Side-chain changes in a minibinder directed at a phycobilisome protein

The target was a phycobilisome protein from Cyanophyceae.

Target sequence: MYAINNQLSQQCIEADGRYLDAVEIRTFEKFAESYQTRLQVYQEVQQNSDALVLGALKKLSRRHPELIRKSGKRCHYDLSSTLRYAALSMLRDDVRFFDETVIIWLDTVLVAHRKYSKCTEAYTFLAEEIAHQLSHDAAHLLQPYMDSVIQLLDSHVK

Starting binder sequence: MSREEREAREAGEIARRLLRAYERQVEAGREELAERHFRRYVEFLLEDIENPEIAEAVELLEEDPEEALRRLER

Predicted starting complex, target first:
Amino acid sequence: MYAINNQLSQQCIEADGRYLDAVEIRTFEKFAESYQTRLQVYQEVQQNSDALVLGALKKLSRRHPELIRKSGKRCHYDLSSTLRYAALSMLRDDVRFFDETVIIWLDTVLVAHRKYSKCTEAYTFLAEEIAHQLSHDAAHLLQPYMDSVIQLLDSHVK
Amino acid sequence: MSREEREAREAGEIARRLLRAYERQVEAGREELAERHFRRYVEFLLEDIENPEIAEAVELLEEDPEEALRRLER
Repeated sequence: MYAINNQLSQQCIEADGRYLDAVEIRTFEKFAESYQTRLQVYQEVQQNSDALVLGALKKLSRRHPELIRKSGKRCHYDLSSTLRYAALSMLRDDVRFFDETVIIWLDTVLVAHRKYSKCTEAYTFLAEEIAHQLSHDAAHLLQPYMDSVIQLLDSHVK
Repeated sequence: MSREEREAREAGEIARRLLRAYERQVEAGREELAERHFRRYVEFLLEDIENPEIAEAVELLEEDPEEALRRLER
């Protein structure tokens, strides 16, 4: 069962004891209008996720073959997990959910564990795979989430 | 500083930050998500630990974080 995004959930909580007003209903209508496209993009990511992650890892291995030899499994897990949460966050139209499931935790690990810096190039390669291999709608809808990861990584420039 | 001392300090820094992230998410009402992510990143930390005494301290993070940090920050 899908949880609705934080904005819509908060509106439901605040409406306890009354019906939603016209402004609140318009927020639900806007979400519903985009939902079919979001669902199609989610399914597109699901169908292609393995190929996207492997494509990014191939690019990474050309730059850093030692990293893939030592940490390839971890990189694969991190990219796969991040992509899955990005797709779900996009489906829900919920940037805050992405911040809490990916960004906060990734920030914590990157600050404390400098070994992850070379894996950060992998997220740029993953964004490139999305832009080149998936539909325009997919690249557009996923872009805010991928940009958020890349901006986080850039903020940790050595 | 010895290699063992450096490894313990680095693990302690990561552990303390993971605990802070966990606490923030629990306070936000997301305890189940916080537990899954905390456990996952503790597992990743353990993969990098070579010293068995340091690994034992990291394994304790979920059950007794104060004791775990005490061991790592000695």

All structures and outcomes reported here were computed, and none was confirmed by measurement.

1. A28L, in the binder's first helix, ranked about level with the starting design, which remained the baseline. Ala28 had no stable partner, and the longer leucine only grazed target Glu100. Meanwhile, binder Gln25 lost its packing against that glutamate and binder Asp48 lost contact with target His113, which may have offset any small gain.

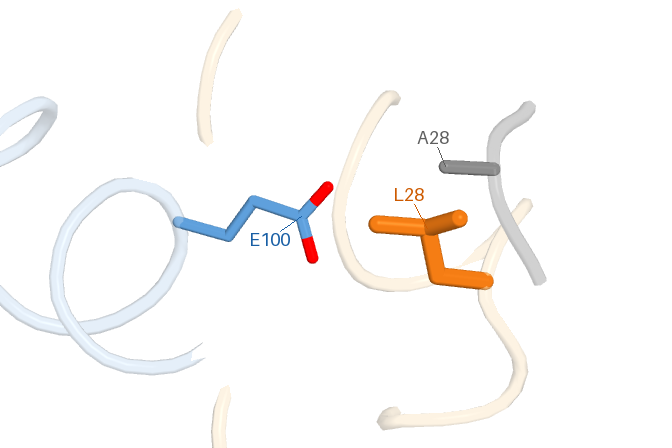
A28L beside target Glu100, with the old side chain in gray, the new one in orange and the target in blue. In every panel, a dashed line is a polar contact in that particular model; the discussion ignores those that don't recur across predictions.

2. H37I, in the second helix, was predicted to bind more weakly and was discarded. His37 had rested against target Tyr85 and Trp105 and hydrogen-bonded to the backbone of Thr101. An isoleucine side chain cannot form that bond, a plausible cause of the loss, although the variant could not be placed reliably on the target.

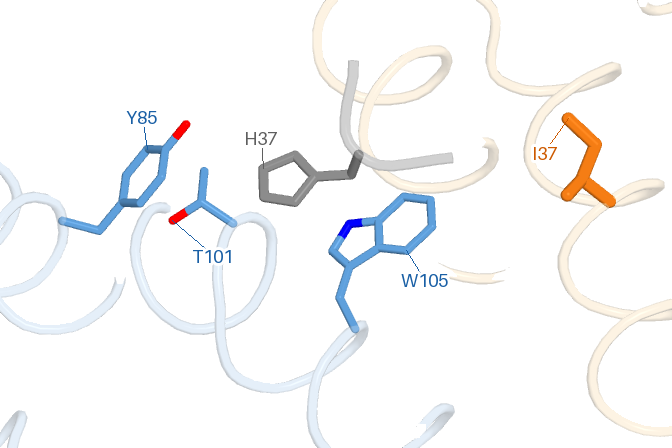
H37I laid onto the baseline pose, with target Tyr85, Thr101 and Trp105.

3. R40L, also in the second helix, ranked worse and was not kept. Arg40 had lain against target Tyr77, whose aromatic ring suits the long chain and flat, charged tip of arginine. The variant's binding position was uncertain, so the loss could not be traced to a particular contact.

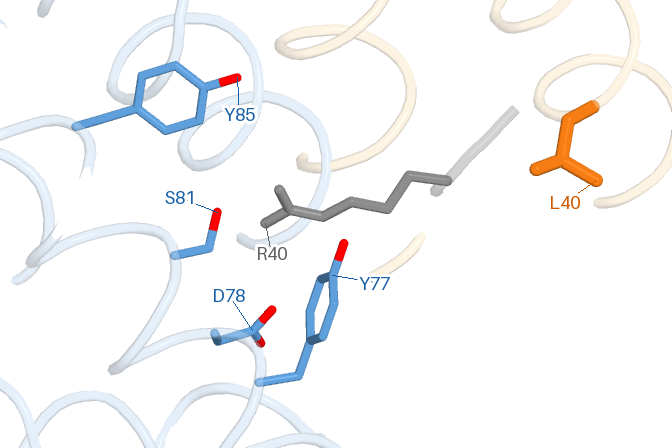
R40L superimposed on the baseline pose, near target Tyr77, Asp78, Ser81 and Tyr85.

4. I14L, in the first helix, left predicted binding essentially unchanged, and Ile14 stayed. Leucine preserved the contact with target Ala112 and also reached Val109. Elsewhere, binder His37 and the backbone of Phe44 gained hydrogen bonds to the target, while binder Phe38 and Asp48 lost packing. Either hydrophobic isomer appeared to suit this nonpolar patch.

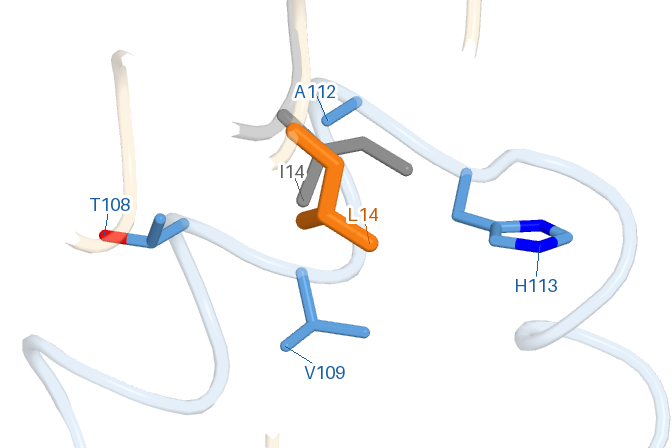
I14L with target Thr108, Val109, Ala112 and His113.

5. R17K, in the first helix, ranked about the same as the baseline and was not adopted. Arg17 had leaned on target Val111. Lysine retains a positive charge on a long chain, but the modelled complex was too uncertain to show whether it retained the contact.

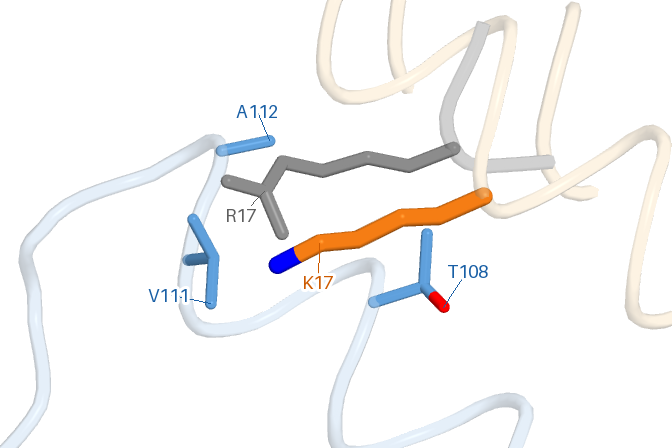
R17K near target Thr108, Val111 and Ala112.

6. E32G+H37R, both in the second helix, was predicted to bind more tightly and became the baseline. Position 32 had no lasting target contact before or after. Arg37, like histidine, hydrogen-bonded to the backbone of target Thr101 and lay against Trp105, though the packing with Tyr85 disappeared. The backbone of binder Phe44 gained a hydrogen bond to target Arg74, while binder Gln25 and Phe38 lost some packing. Arginine seemed well suited to a backbone carbonyl beside an aromatic ring, but neither change was tested alone, so the gain belonged to the pair.

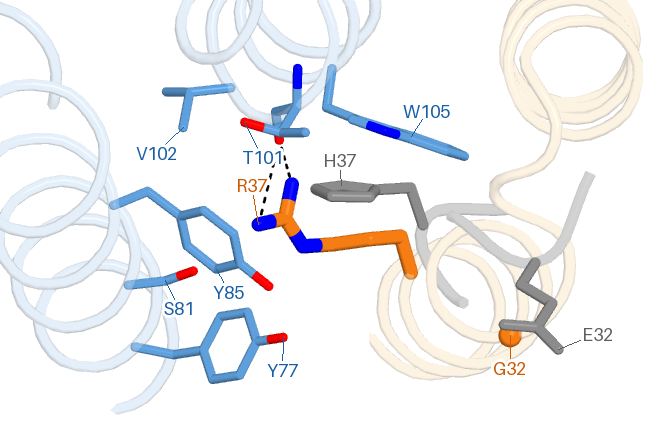
E32G+H37R with target Tyr77, Ser81, Tyr85, Thr101, Val102 and Trp105.

7. With L18K+A34G, one change in each of the first two helices, predicted binding was far weaker, and both were dropped. Leu18 had sat against target Trp105 and Thr108, whereas Ala34 only brushed Trp105. No dependable arrangement emerged for the variant. Lysine may have brought charge into a hydrophobic contact, and glycine may have loosened its helix, but their effects could not be separated.

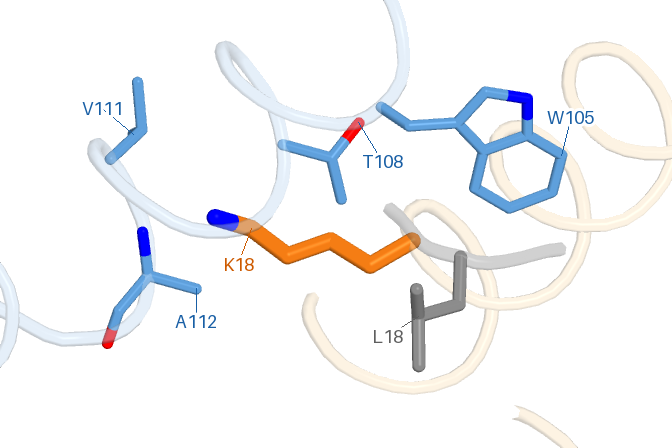
L18K laid onto the baseline pose, with target Trp105, Thr108, Val111 and Ala112.

8. Q25V, in the first helix, made no clear difference to the ranking, so the baseline stood. Gln25 had hydrogen-bonded to the backbone of target Glu100 and touched Trp105; valine kept only the tryptophan contact. Binder Ala28 and Arg30 gained packing, but Arg30 also approached the like-charged target Arg92, and binder Leu18 left Trp105. These shifts may have cancelled out.

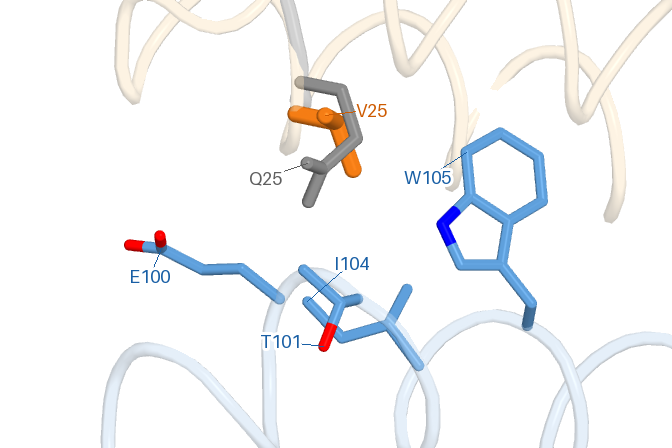
Q25V with target Glu100, Thr101, Ile104 and Trp105.

9. Q25E ranked worse and was set aside. Glutamate still met target Trp105 but lost the hydrogen bond to the Glu100 backbone. Since valine had given up the same bond without penalty, the likelier cause was a negative charge next to the target's acidic Glu100 and hydrophobic Trp105.

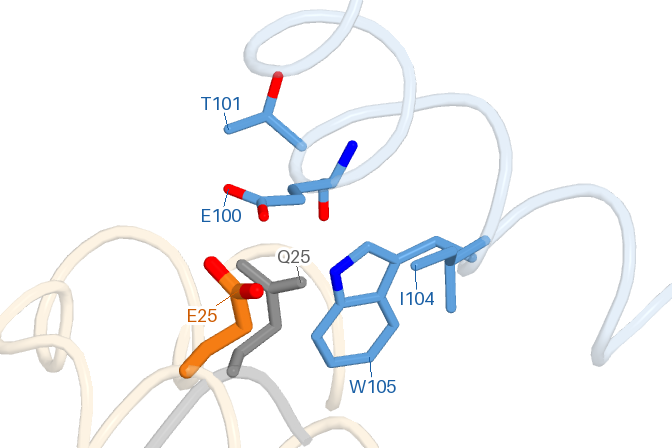
Q25E beside target Glu100, Thr101, Ile104 and Trp105.

10. A28L, now made on the baseline carrying E32G+H37R, was expected to help and was carried forward. Where alanine had made no steady contact, leucine settled against target Glu100, presumably along its nonpolar stem. Binder Leu18 moved from target Trp105 to Val109, and binder Arg20 and Ala21 met target Thr108, while binder Ile14 and Arg17 lost packing. The contrast with the first variant suggested that the value of this leucine depended on the surrounding sequence.

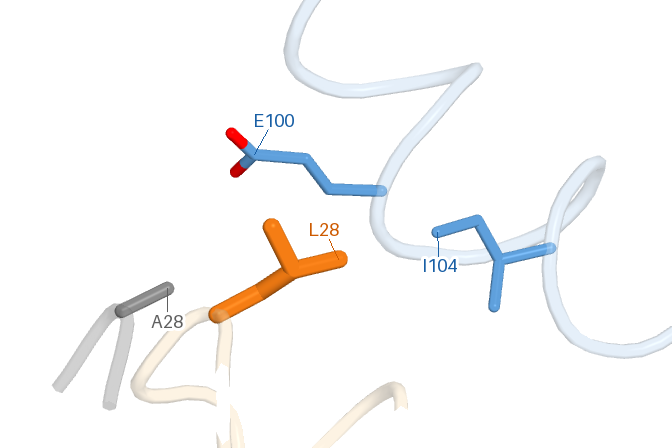
A28L with target Glu100 and Ile104.

11. R37V was predicted to bind far more weakly, and Arg37 was retained. The variant had no well-defined position on the target. Valine is short and cannot reproduce arginine's side-chain hydrogen bond to the backbone of target Thr101. Together with H37I, this suggested that a branched hydrophobic residue was insufficient here, even beside target Trp105.

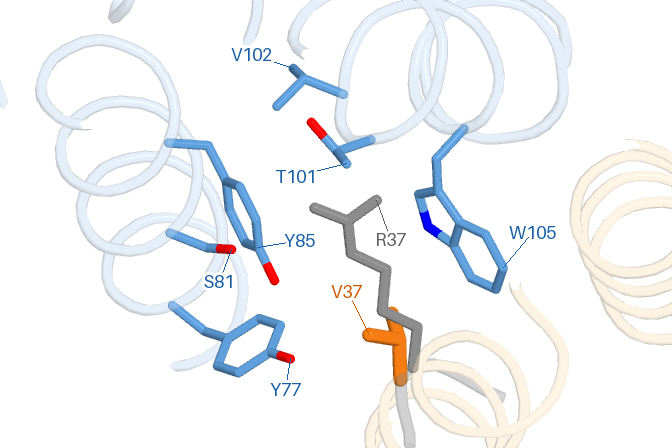
R37V overlaid on the baseline pose, among target Tyr77, Ser81, Tyr85, Thr101, Val102 and Trp105.

12. L45R, in the second helix, ranked far worse and was rejected. Neither residue made steady contact with the target, so direct interactions did not explain the result. The losses lay in the first helix, where binder Leu18 and Arg20 parted from target Val109 and Thr108, and binder Arg24 lost its salt bridge to target Asp107. Leu45 may have helped to hold the binder's helices in position.

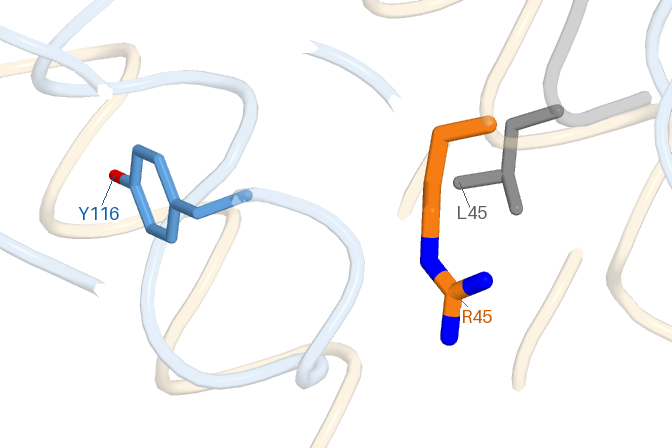
L45R with target Tyr116.

13. D48N, in the second helix, weakened predicted binding and was not kept. Asp48 had formed a salt bridge with target Lys115, whereas neutral asparagine merely skimmed target Lys70. Binder Arg24 also lost its polar links to target Asp107 and Thr108, and binder Arg30 shifted its packing from target Phe97 to Glu100. Because aspartate and asparagine are similar in shape, the missing charge was the probable cause.

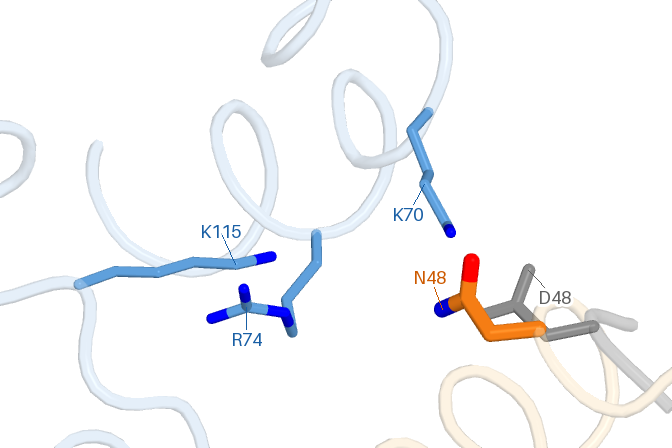
D48N with target Lys70, Arg74 and Lys115.

14. Q25L was predicted to bind more tightly and entered the baseline. Leucine gave up the hydrogen bond to the backbone of target Glu100 but stayed against Trp105, and no other contacts changed. It probably covered the indole ring better than the shorter valine, without the charge of glutamate. Those alternatives, however, had been tested before binder Leu28 was present.

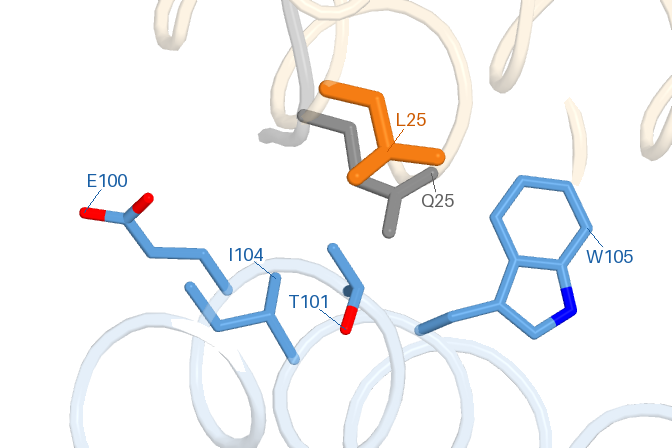
Q25L near target Glu100, Thr101, Ile104 and Trp105.

15. L25E+E47N was expected to hurt binding severely, and neither change was retained. Leu25 had covered part of target Trp105, while Glu47, in the second helix, made only glancing contact with target Lys73. The variant could not be positioned with confidence. The result agreed with the earlier penalty for glutamate at position 25, although losing an acid near the target lysine may also have contributed.

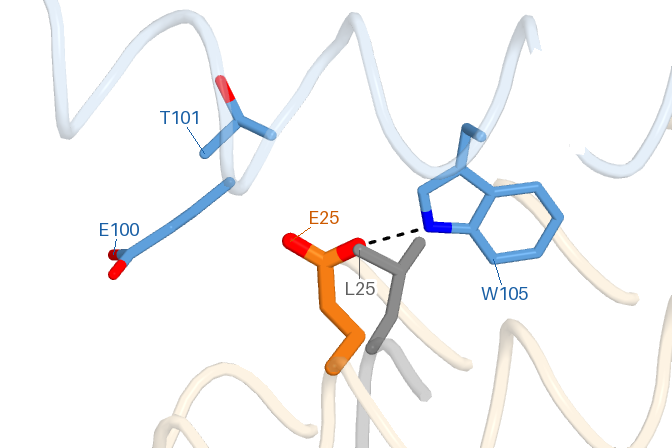
L25E with target Glu100, Thr101 and Trp105.

16. A21G, in the first helix, ranked better and became the baseline. Ala21 had pressed against target Trp105 and Thr108; glycine touched these and Val109 only lightly. Farther along the helix, binder Glu13 gained a hydrogen bond to target His113, and binder Ile14 reached target Lys115 and Tyr116. Glycine usually destabilizes a helix, but removing the methyl group may have let this one lie more favorably along the target.

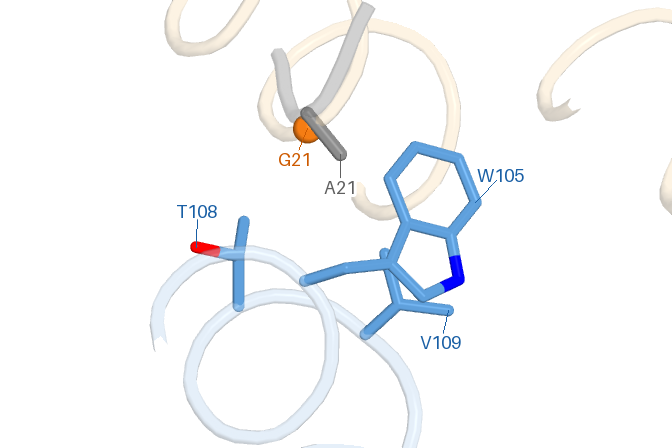
A21G with target Trp105, Thr108 and Val109.

17. With F44Y, in the second helix, predicted binding was much weaker, and Phe44 stayed. Phenylalanine had nestled among target Lys73, Arg74 and Tyr77, of which tyrosine kept only Arg74. Binder Glu13, Ile14 and Leu28 also lost contacts, although Arg30 and Tyr41 gained some. The added hydroxyl may have been too bulky or too polar for the site, shifting the binder as a whole.

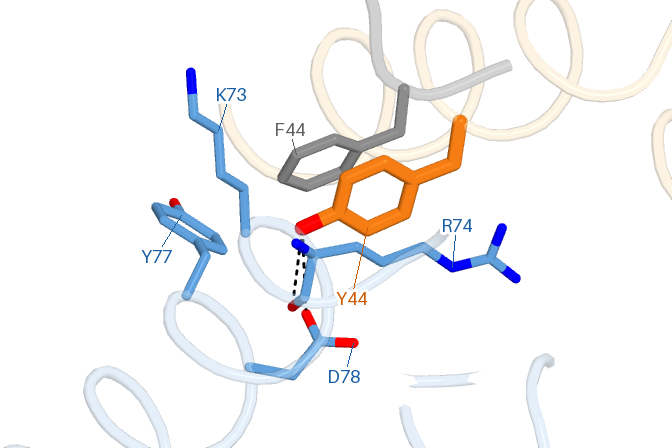
F44Y among target Lys73, Arg74, Tyr77 and Asp78.

18. R24K+D48E, in the first and second helices respectively, ranked level with the baseline and was not adopted. Lys24 preserved arginine's packing against target Ile104 and Thr108 and its hydrogen bond to Thr108, but lost the salt bridge to Asp107. Glu48 kept the salt bridge to target Lys115 without aspartate's packing. The pair may have been tolerated because both charges were conserved.

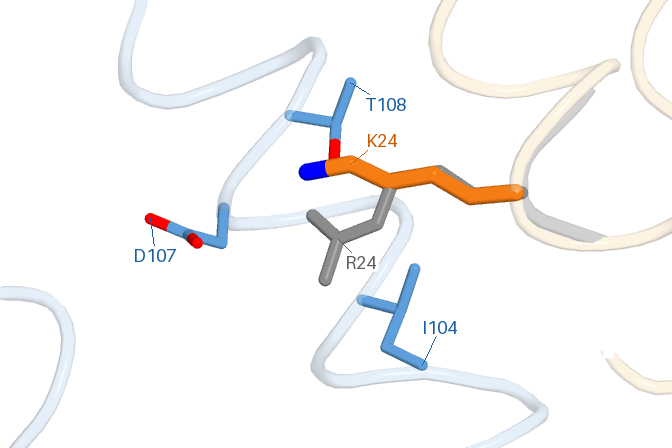
R24K with target Ile104, Asp107 and Thr108.

19. R40L, repeated on the current baseline, left predicted binding about the same, and Arg40 was kept. Leucine lay against target Tyr77 as arginine had, suggesting that nonpolar contact was sufficient in this setting. The same change had ranked worse in the starting design, so the intervening changes may have made the interface less dependent on this arginine.

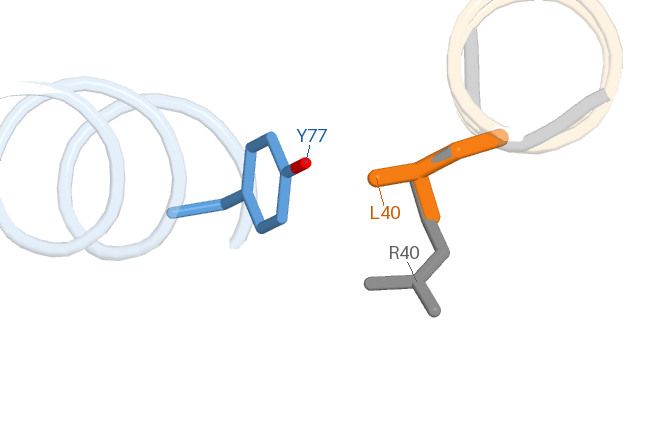
R40L beside target Tyr77.

The best design overall was variant 16, which carried A21G+Q25L+A28L+E32G+H37R. It ranked far better than the starting design, and its interface was predicted with confidence.

Final binder sequence: MSREEREAREAGEIARRLLRGYERLVELGREGLAERRFRRYVEFLLEDIENPEIAEAVELLEEDPEEALRRLER

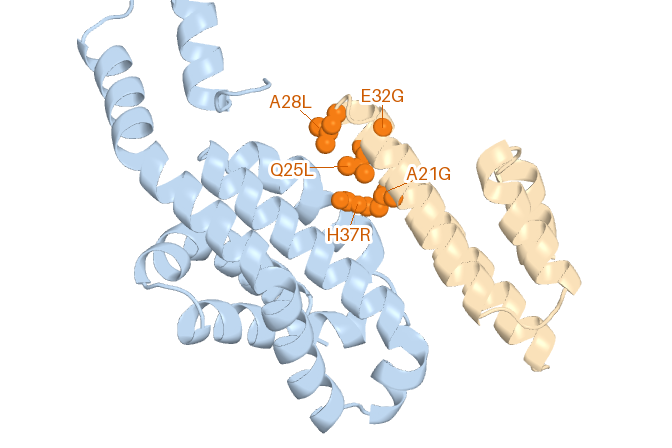
The final complex, with the target in pale blue, the binder in pale orange and the side chains that differ from the start as orange spheres.

Taken together, the predictions favored a binder that surrounded target Trp105, using Leu18 and Leu25 from the first helix and Arg37 and Tyr41 from the second. Leucine was preferred at position 25 and, once E32G+H37R was present, at position 28, facing target Glu100 and Ile104. Glycine ranked above alanine at position 21. Position 37 appeared to need a side chain able to donate a hydrogen bond to the backbone of target Thr101. Binder Tyr41, which also hydrogen-bonded to target Asp78, was never varied, so its importance rested on the modelled contacts alone.

Around this center, the predictions favored phenylalanine at binder position 44, against target Lys73, Arg74 and Tyr77, and an acid at position 48, opposite target Lys115. Positions 14, 17, 24 and 40 were more forgiving in at least one setting. The changes to avoid were glutamate at 25, valine or isoleucine at 37, tyrosine at 44, asparagine at 48 and the combination L18K+A34G. Arginine at 45 was also strongly disfavored, even though that position made no steady contact with the target.